Mutating a minibinder against a reelin domain-containing protein

The starting design is a 66-residue minibinder with three helices, modelled against a reelin domain-containing protein from Strongyloidea nematodes. Every structure and outcome here is a computed prediction, and none comes from an experiment.

Target: MRLLLLLLGALAVQAVKECKIRPYEAKGPSRQGDNGYSIEIEAANEKSDNGSTGFVPGETYKVVIRSYRTKFIVRTFRGFVLGALFEENEKAAGKFEVIHGKGDARTAPGCRRAGVSHSHLRPKTFVETIWKAPDVSAGCVIFRASVIESKYVWFSEAGQLTRRFCVKGNIFIKFFLLKVSLILATDT

Starting binder: DEELDEEIDRALDENPNPNRGFYDAVYDALDADGDDDEDDDERYRRLRREWFERDGRDYFRRYRRR

Computed backbone of the complex, before any changes:
């Protein structure tokens, strides 16, 4: 029994192998917490005043890694890794839209199908990425990020560097039930 | 081996804008050629050592002349 559980546990670890959130430039363990860095999600329309509470299947969102800023302190980071995985199975969720040779982001080699990383090490206070939500009717996407200031100073996945972002499931269920009602009302 | 890795780390630290040469060569190679059996950090270090000896030493030398 215990040996079988250990083997199953090893298989589960194997499934997470597809998305390495740690930047290649990082050494040693990540530092505690998020250091005020955050993942922020906005609808593609910048005029929206609401940070999105969930995704509509197939819609496009801005996913922003942002530094902590106060009147006296503006933190900068030199690199990042950002992945988007389904909570249920840790497989790639949605698609990041990356234009090679442009912007601050590129395909993340350690998170190939699921994520983006920095394309340069110049100091940054934010990075905008474009993400197309998956065509799914239920479930959640987990955004996980790391940021790196220097090879020994990096932060990973803690606090605001992990963001759960679920399909608007109540809305979807309501729309499904409405569709069924409309079909039944018109069926004759 | 470890001395070369430290030399590369130093070059990256001293050139905060070491972008096109390094990321075009090393990250593109990582992205294009995945060996499932090799540890990913070791593959990164191997690929960057190979690039540094082939091209990167000259790249960073030119960068430092500025």
């Amino acid at each position: 029994m215990r040996l079988l559980l250990l083997l199953l546990g090893a298989l589960a670890v194997q499934a997470v192998k597809e998305c390495k959130i740690r930047p290649y430039e990082a050494k040693g363990p990540s530092r505690q917490g998020d250091n005020g860095y955050s993942i922020e999600i906005e609808a593609a329309n910048e005029k929206s005043d609401n940070g999105s509470t969930g995704f509509v299947p197939g819609e496009t969102y801005k996913v922003v890694i942002r530094s902590y800023r106060t009147k006296f302190i503006v933190r900068t980071f030199r690199g990042f890794v950002l992945g988007a995985l389904f909570e249920e199975n840790e497989k790639a969720a949605g698609k990041f839209e990356v234009i090679h040779g442009k912007g601050d982001a590129r395909t993340a080699p350690g998170c190939r199908r699921a994520g983006v990383s920095h394309s340069h090490l110049r100091p940054k206070t934010f990075v905008e990425t474009i993400w197309k939500a998956p065509d799914v009717s239920a479930g959640c996407v987990i955004f996980r990020a790391s940021v790196i200031e220097s090879k020994y100073v990096w932060f990973s996945e803690a606090g605001q560097l992990t963001r759960r972002f679920c399909v608007k499931g109540n809305i979807f269920i309501k729309f499904f039930l409405l569709k069924v009602s409309l079909i039944l009302a018109t069926d004759t | 081996d470890e001395e070369l890795d430290e030399e590369i780390d130093r070059a990256l630290d001293e050139n905060p804008n070491p972008n096109r040469g390094f990321y075009d060569a090393v990250y593109d190679a990582l992205d294009a050629d995945g060996d499932d059996d090799e540890d990913d950090d070791e593959r990164y270090r191997r690929l960057r050592r190979e690039w540094f000896e082939r091209d990167g030493r000259d790249y960073f030398r030119r960068y430092r002349r500025r």

The acidic binder sits on a largely basic surface of loops and strands. Helix 1 reaches target Lys27 and Arg78, helix 2 runs from Leu121 past Arg106 to Pro109, and helix 3 meets Lys20, Arg22 and Tyr24. Each design mutates the parent, meaning the best design so far. Mutated residues are always the binder's.

Q: Leu30 in helix 2 packs against target Tyr24 and Pro109. Is Leu30Thr predicted to be a favourable change for binding?

A: No, strongly unfavourable. The model cannot place this binder with confidence. Threonine is shorter, more polar and less suited to a helix, so it probably covers those rings poorly.

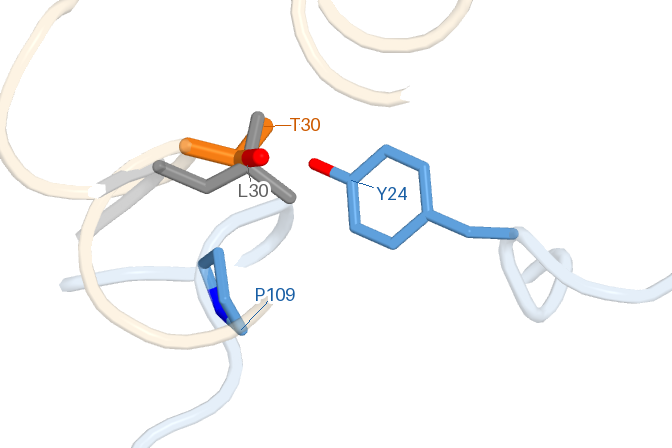
Leu30Thr overlaid on the parent's pose by target Tyr24 and Pro109, with the old side chain gray, the new one orange and target residues blue. Dashes in these pictures mark polar contacts in a single prediction; the text goes by what most predictions agree on, which may be fewer bonds.

Q: Leu12 in helix 1 makes a backbone hydrogen bond to target Arg78. Up, down or flat: how does Leu12Asp affect predicted binding?

A: Far down, with no reliable pose. An acid near arginine looks attractive, but aspartate removes hydrophobic bulk and favours helices less, which may unsettle this segment.

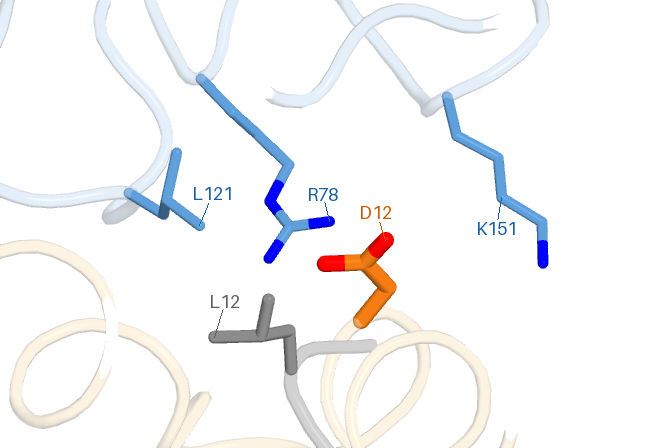
Leu12Asp overlaid on the parent's pose near target Arg78, Leu121 and Lys151.

Q: In helix 2, Tyr27 lies against target Tyr24, Arg106 and Pro109 and hydrogen-bonds to Glu25, while Leu30 touches Tyr24 and Pro109. Say we make Tyr27Met+Leu30Ile. Is a gain, a loss or no real change expected?

A: A large loss. Met27 keeps only Tyr24 and Pro109, Ile30 keeps only Tyr24, and binder Asp40 loses its hydrogen bond to Tyr24. Hydrophobicity alone seems insufficient, though the mutations' effects cannot be separated.

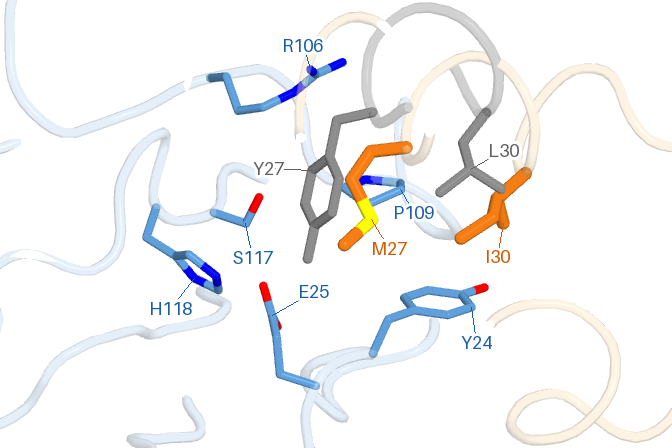
Tyr27Met+Leu30Ile with target Tyr24, Glu25, Arg106 and Pro109.

Q: Also in helix 2, Asn19 hydrogen-bonds to the backbone of target Leu121, and Asp28 forms a salt bridge with Arg106. Does the model favour Asn19Asp+Asp28Ala?

A: No, it is unfavourable. Neither new residue holds a steady contact, and binder Asp31 also lets go of Arg106, although binder Arg20 now touches Gly101. Aspartate lacks asparagine's hydrogen-bond donor and alanine has no charge, so either could be responsible.

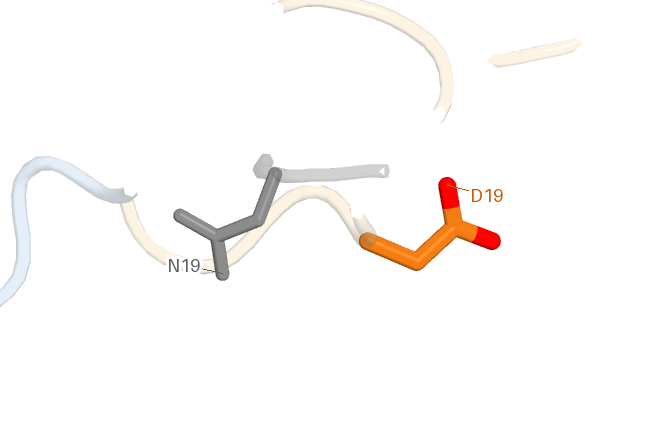
Asn19Asp, with no target residue close enough to draw.

Q: Asn19 bonds to target Leu121, and Asp41 in helix 3 pairs with target Lys20 and Arg22. Does Asn19Tyr+Asp41Glu send predicted binding up, down or nowhere?

A: Down. Tyr19 finds no lasting partner and Glu41 retains only Arg22. Binder Asp31 switches from Arg106 to Arg112, and Asp9 loses target Lys27. The changed side-chain lengths may shift the binder as a whole.

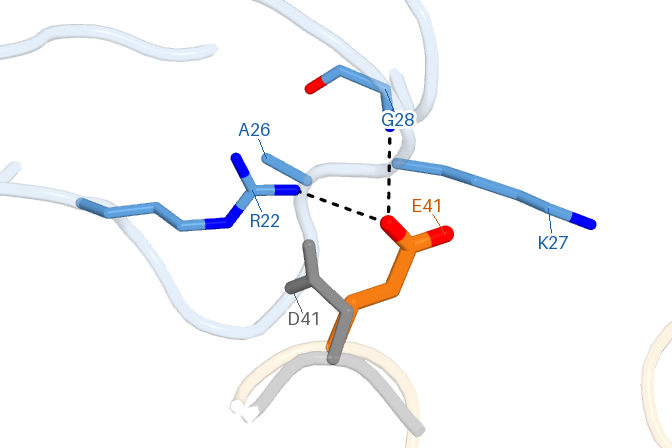
Asp41Glu near target Arg22 and Lys27.

Q: Asp31 in helix 2 pairs with target Arg106 and rests on Pro109, and Asn19 bonds to Leu121. Suppose we build Asn19Thr+Asp31Glu. Is the prediction gain, loss or no real change?

A: Gain, and this design becomes the parent. Thr19 keeps the hydrogen bond and also packs against Leu121. Glu31 keeps the old contacts and adds a hydrogen bond to Thr107. Threonine's methyl group and glutamate's reach may each help, but neither is tested alone.

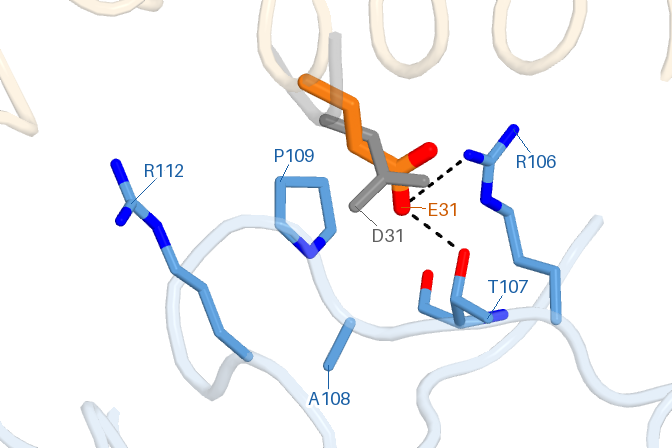
Asp31Glu with target Arg106, Thr107 and Pro109.

Q: In the new parent, Asp9 in helix 1 forms salt bridges with target Lys27 and Lys151. Would Asp9Pro be favourable in the model?

A: No, very unfavourable. Pro9 only grazes Arg78, binder Leu12 loses its bond to Arg78, and Thr19 leaves Leu121. Proline removes the charge and probably distorts the helix.

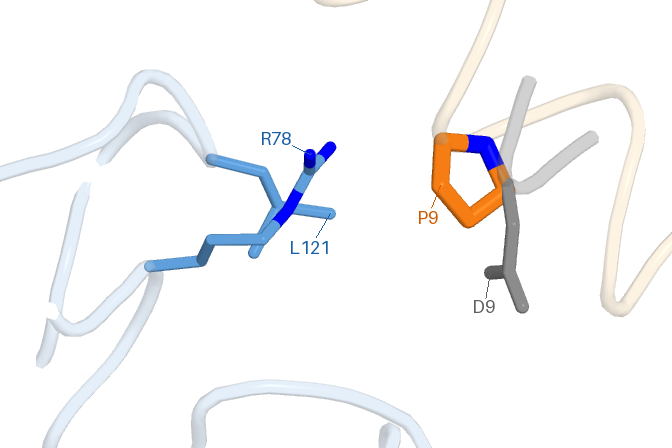
Asp9Pro near target Arg78 and Leu121.

Q: Thr19 packs against target Leu121 and bonds to its backbone. Up, down or flat for the predicted binding of Thr19Tyr?

A: Down. Tyr19 has no steady contact, and binder Arg20 loses hydrogen bonds to Gly103 and Ser119. New contacts from binder Pro16 to Leu121 and Arg122 do not compensate. The ring is probably too big for a place suited to a small hydrogen-bond donor.

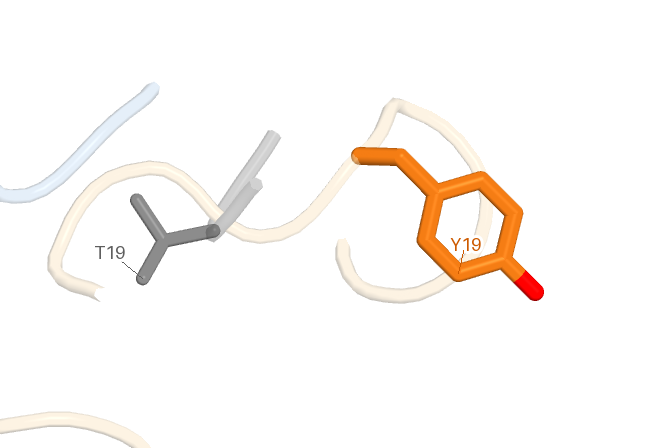
Thr19Tyr, with no target residue within drawing range.

Q: Glu38, in a binder loop, has no steady target contact. If we introduce Glu38Asp, should we expect gain, loss or no real change?

A: No real change is predicted, and the parent stays. Asp38 makes no steady contact either, so shortening this acid presumably matters little.

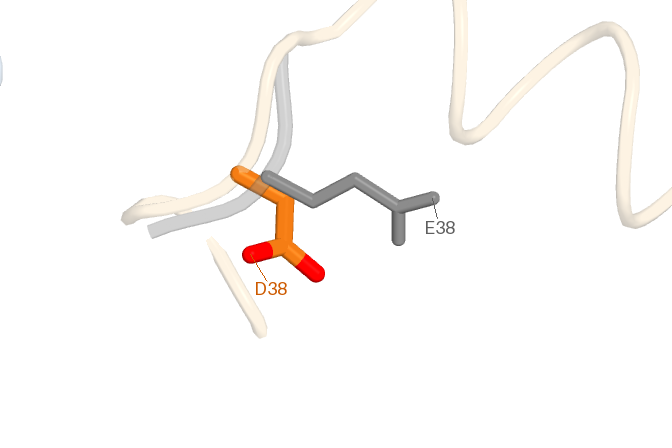
Glu38Asp, with no target residue near enough to show.

Q: In helix 1, Glu6 pairs with target Lys27 and Lys151, while Leu12 now touches Leu121 as well as bonding to Arg78. Is Glu6Lys+Leu12Ile a favourable change by prediction?

A: No, markedly unfavourable. Neither replacement holds the target, and binder Asp9 and Asp13 lose their salt bridges to Lys151 and Arg78. Repulsion between lysines, isoleucine's branching near the backbone, or both may dislodge the helix.

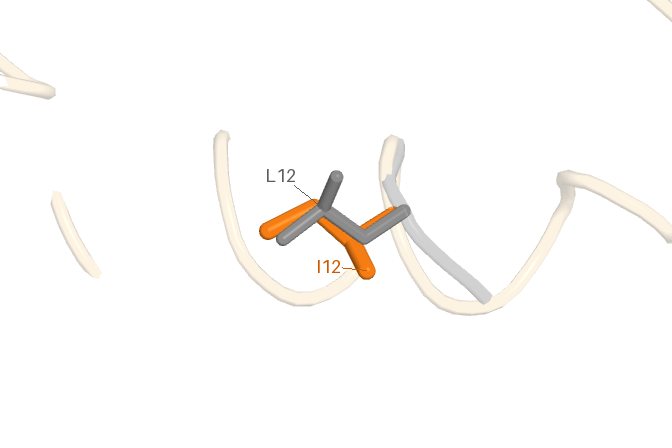
Leu12Ile, with no target residue close enough to appear.

Q: Tyr23 in helix 2 lies against target Glu25 and the stretch from His118 to Leu121, hydrogen-bonding to Glu25, His118 and, through backbone, Arg106. With Tyr23Asn, is predicted binding up, down or flat?

A: Up, so Tyr23Asn is carried forward. Asn23 bonds to the backbone of His118 and packs against Ser119 and His120. Binder Phe22 gains Leu121 and Tyr27 gains a hydrogen bond to His118, though Asp9 loses target Lys27. The smaller residue probably lets its neighbours settle closer.

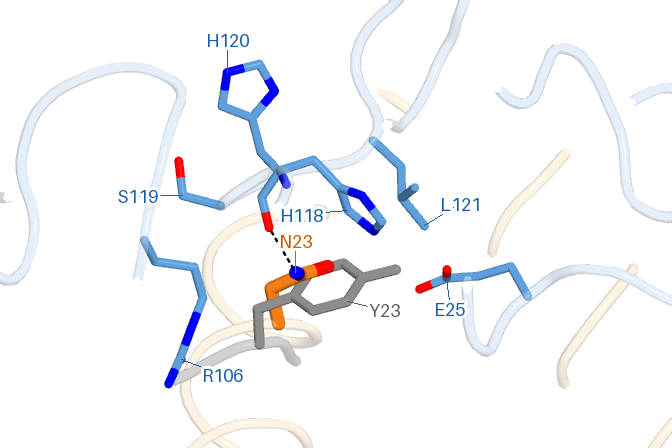
Tyr23Asn with target Glu25, His118, Ser119, His120 and Leu121.

Q: Leu12 still bonds to target Arg78 and touches Leu121. Say we put in Leu12Glu. What is predicted: gain, loss or no real change?

A: Loss. Glu12 lies against Arg78 and Pro123 without forming a salt bridge. Helix 1 swaps partners, with binder Asp9 replacing Asp13 at Arg78 and Asp5 replacing Asp9 at Lys151, while Asn17 loses Arg122. Leucine's nonpolar fit probably helps hold the helix in register.

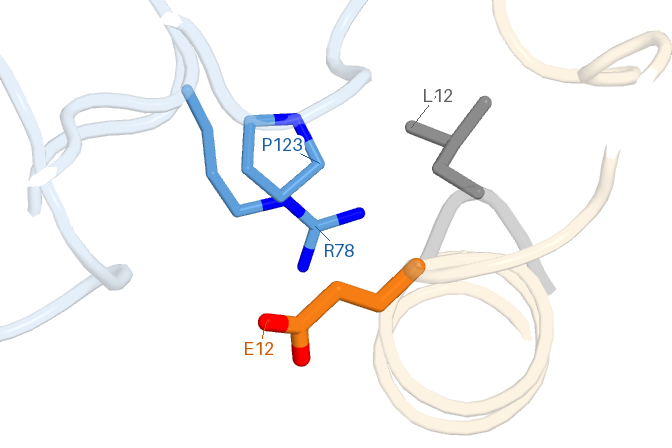
Leu12Glu beside target Arg78 and Pro123.

Q: Asp40 in helix 3 pairs with target Lys20 and both touches and hydrogen-bonds to Tyr24, while Leu12 meets Arg78 and Leu121. Do the predictions favour Leu12Phe+Asp40Trp?

A: No, it is heavily disfavoured, and no dependable pose emerges. Either large ring might crowd the interface, and tryptophan cannot form a salt bridge, but the cause remains open.

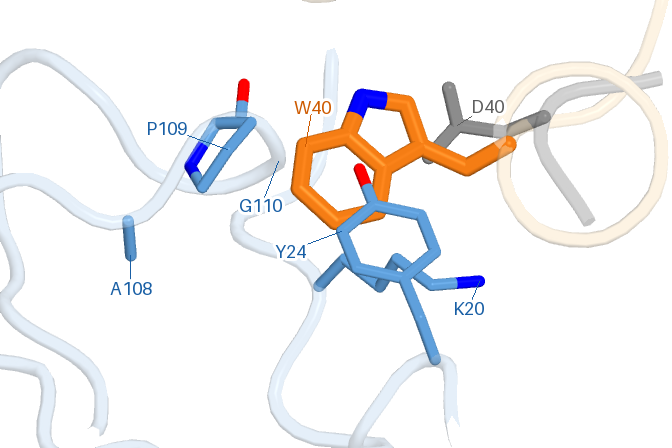
Asp40Trp overlaid on the parent's pose near target Lys20, Tyr24 and Pro109.

Q: Glu31 pairs with target Arg106, bonds to Thr107 and rests on Pro109. Up, down or flat: where does Glu31Gly take predicted binding?

A: Sharply down. Gly31 makes only a backbone hydrogen bond to Arg112, and binder Asn23 comes off His120. The lost contacts may be only part of the reason, since glycine's flexibility tends to loosen a helix.

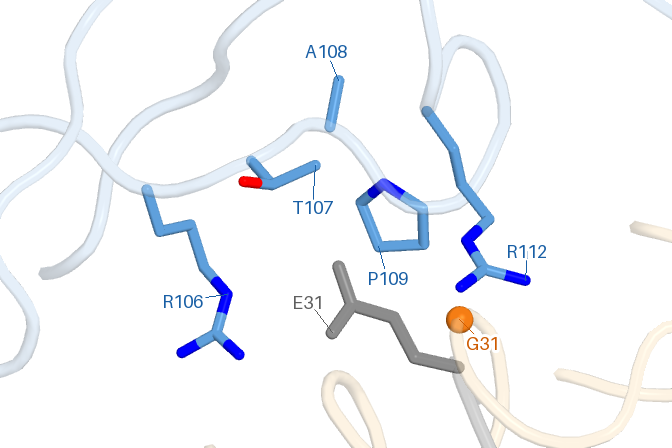
Glu31Gly with target Arg106, Thr107, Pro109 and Arg112.

Q: Asn23 engages target His118, Ser119 and His120, and Glu31 engages Arg106, Thr107 and Pro109. Suppose we make Asn23Ile+Glu31Arg. Does the model give a gain, a loss or no real change?

A: A large loss, with no trustworthy pose. Isoleucine's side chain cannot hydrogen-bond, and arginine brings positive charge toward Arg106 and Arg112. Either could explain it.

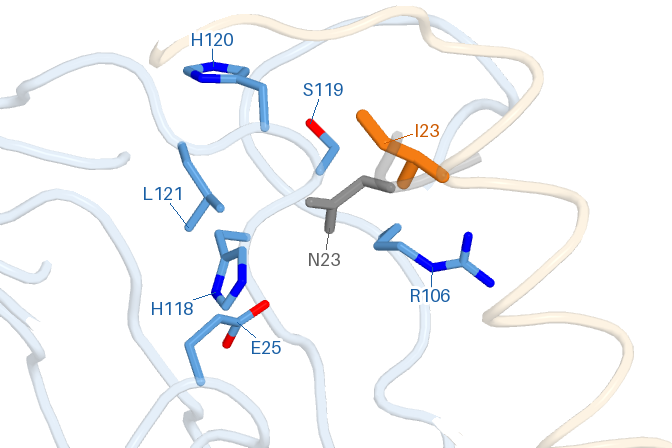
Asn23Ile overlaid on the parent's pose by target His118, Ser119 and His120.

Q: Asp28 forms a salt bridge with target Arg106. Is Asp28Pro expected to be favourable?

A: No, strongly unfavourable. Pro28 merely rests against Arg106, binder Phe22 loses Leu121, and Asp40 loses its bonds to Lys20 and Tyr24. Such distant effects suggest that proline bends helix 2 besides removing a charge.

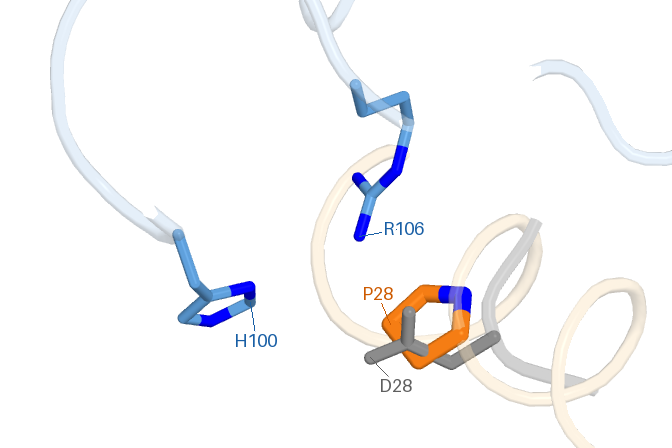
Asp28Pro near target His100 and Arg106.

Q: Tyr27 packs against target Tyr24, Arg106 and Pro109 and hydrogen-bonds to Glu25 and His118. Is predicted binding up, down or flat with Tyr27Leu?

A: Far down. Leu27 touches only Arg106. Binder Asn17, Phe22 and Asn23 lose contacts with Arg122, Leu121 and His120 respectively, although Asp9 regains target Lys27. Like methionine, leucine lacks the ring and hydroxyl that seem to tie this site together.

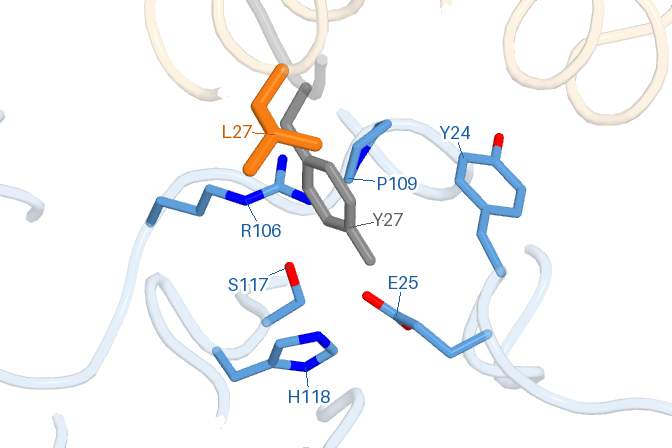
Tyr27Leu with target Tyr24, Glu25, Arg106, Pro109 and His118.

Q: Glu31 contacts target Arg106, Thr107 and Pro109, and Asp40 contacts Lys20 and Tyr24. Say we build Glu31Ser+Asp40Glu. Is a gain, a loss or no real change predicted?

A: No real change, so the parent stays. Ser31 makes only a backbone hydrogen bond to Arg112. Glu40 still bonds to Tyr24 but touches Lys20 without a salt bridge, and binder Tyr44 gains Glu25. The contacts do not explain why so little changes. Serine may preserve the helix better than glycine, or Glu40 may compensate.

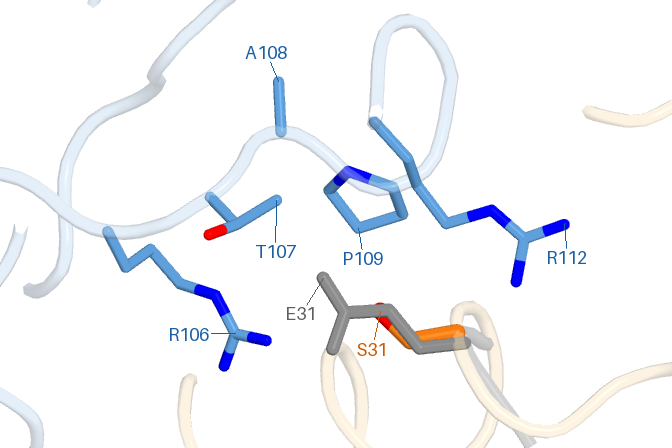
Glu31Ser with target Arg106, Thr107, Pro109 and Arg112.

The best design overall carries Asn19Thr+Tyr23Asn+Asp31Glu. Its predicted binding is far better than the starting design's, and its interface is modelled with confidence.

Final binder: DEELDEEIDRALDENPNPTRGFNDAVYDALEADGDDDEDDDERYRRLRREWFERDGRDYFRRYRRR

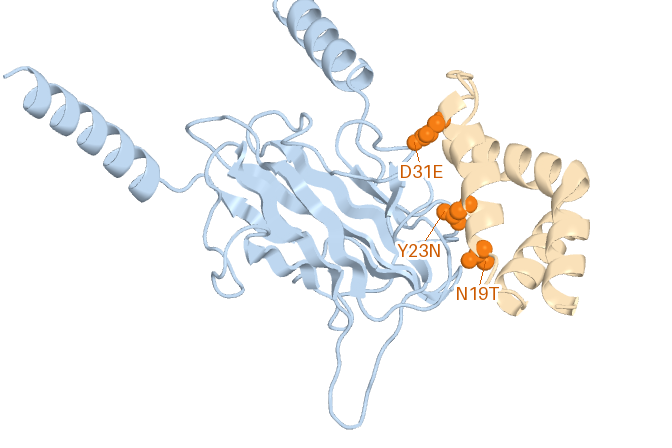
The final complex, with the target pale blue, the binder pale orange and side chains that differ from the start as orange spheres.

The predictions favour an interface built around helix 2. Binder position 27 wants tyrosine, whose ring meets target Tyr24, Arg106 and Pro109 while its hydroxyl can bond to Glu25 and His118. Position 30 wants leucine against Tyr24 and Pro109. Along the target's His118 to Leu121 stretch, small polar side chains that bond to backbone do best, namely Thr19 and Asn23, with binder Arg20 and Phe22 in support. In helix 1, leucine at position 12 beats every replacement tried.

Around these, the models favour binder acids facing target bases: Asp9 at Lys151, Asp13 at Arg78, Asp28 and Glu31 at Arg106, Asp40 at Lys20, and Asp41 at Lys20 and Arg22. Not every salt bridge appears essential, since Glu31Ser+Asp40Glu is tolerated. The predictions argue against proline or glycine in the contacting helices, tyrosine at position 19, acids at position 12 and, less certainly because they appear only in paired mutations, positive charges at positions 6 and 31.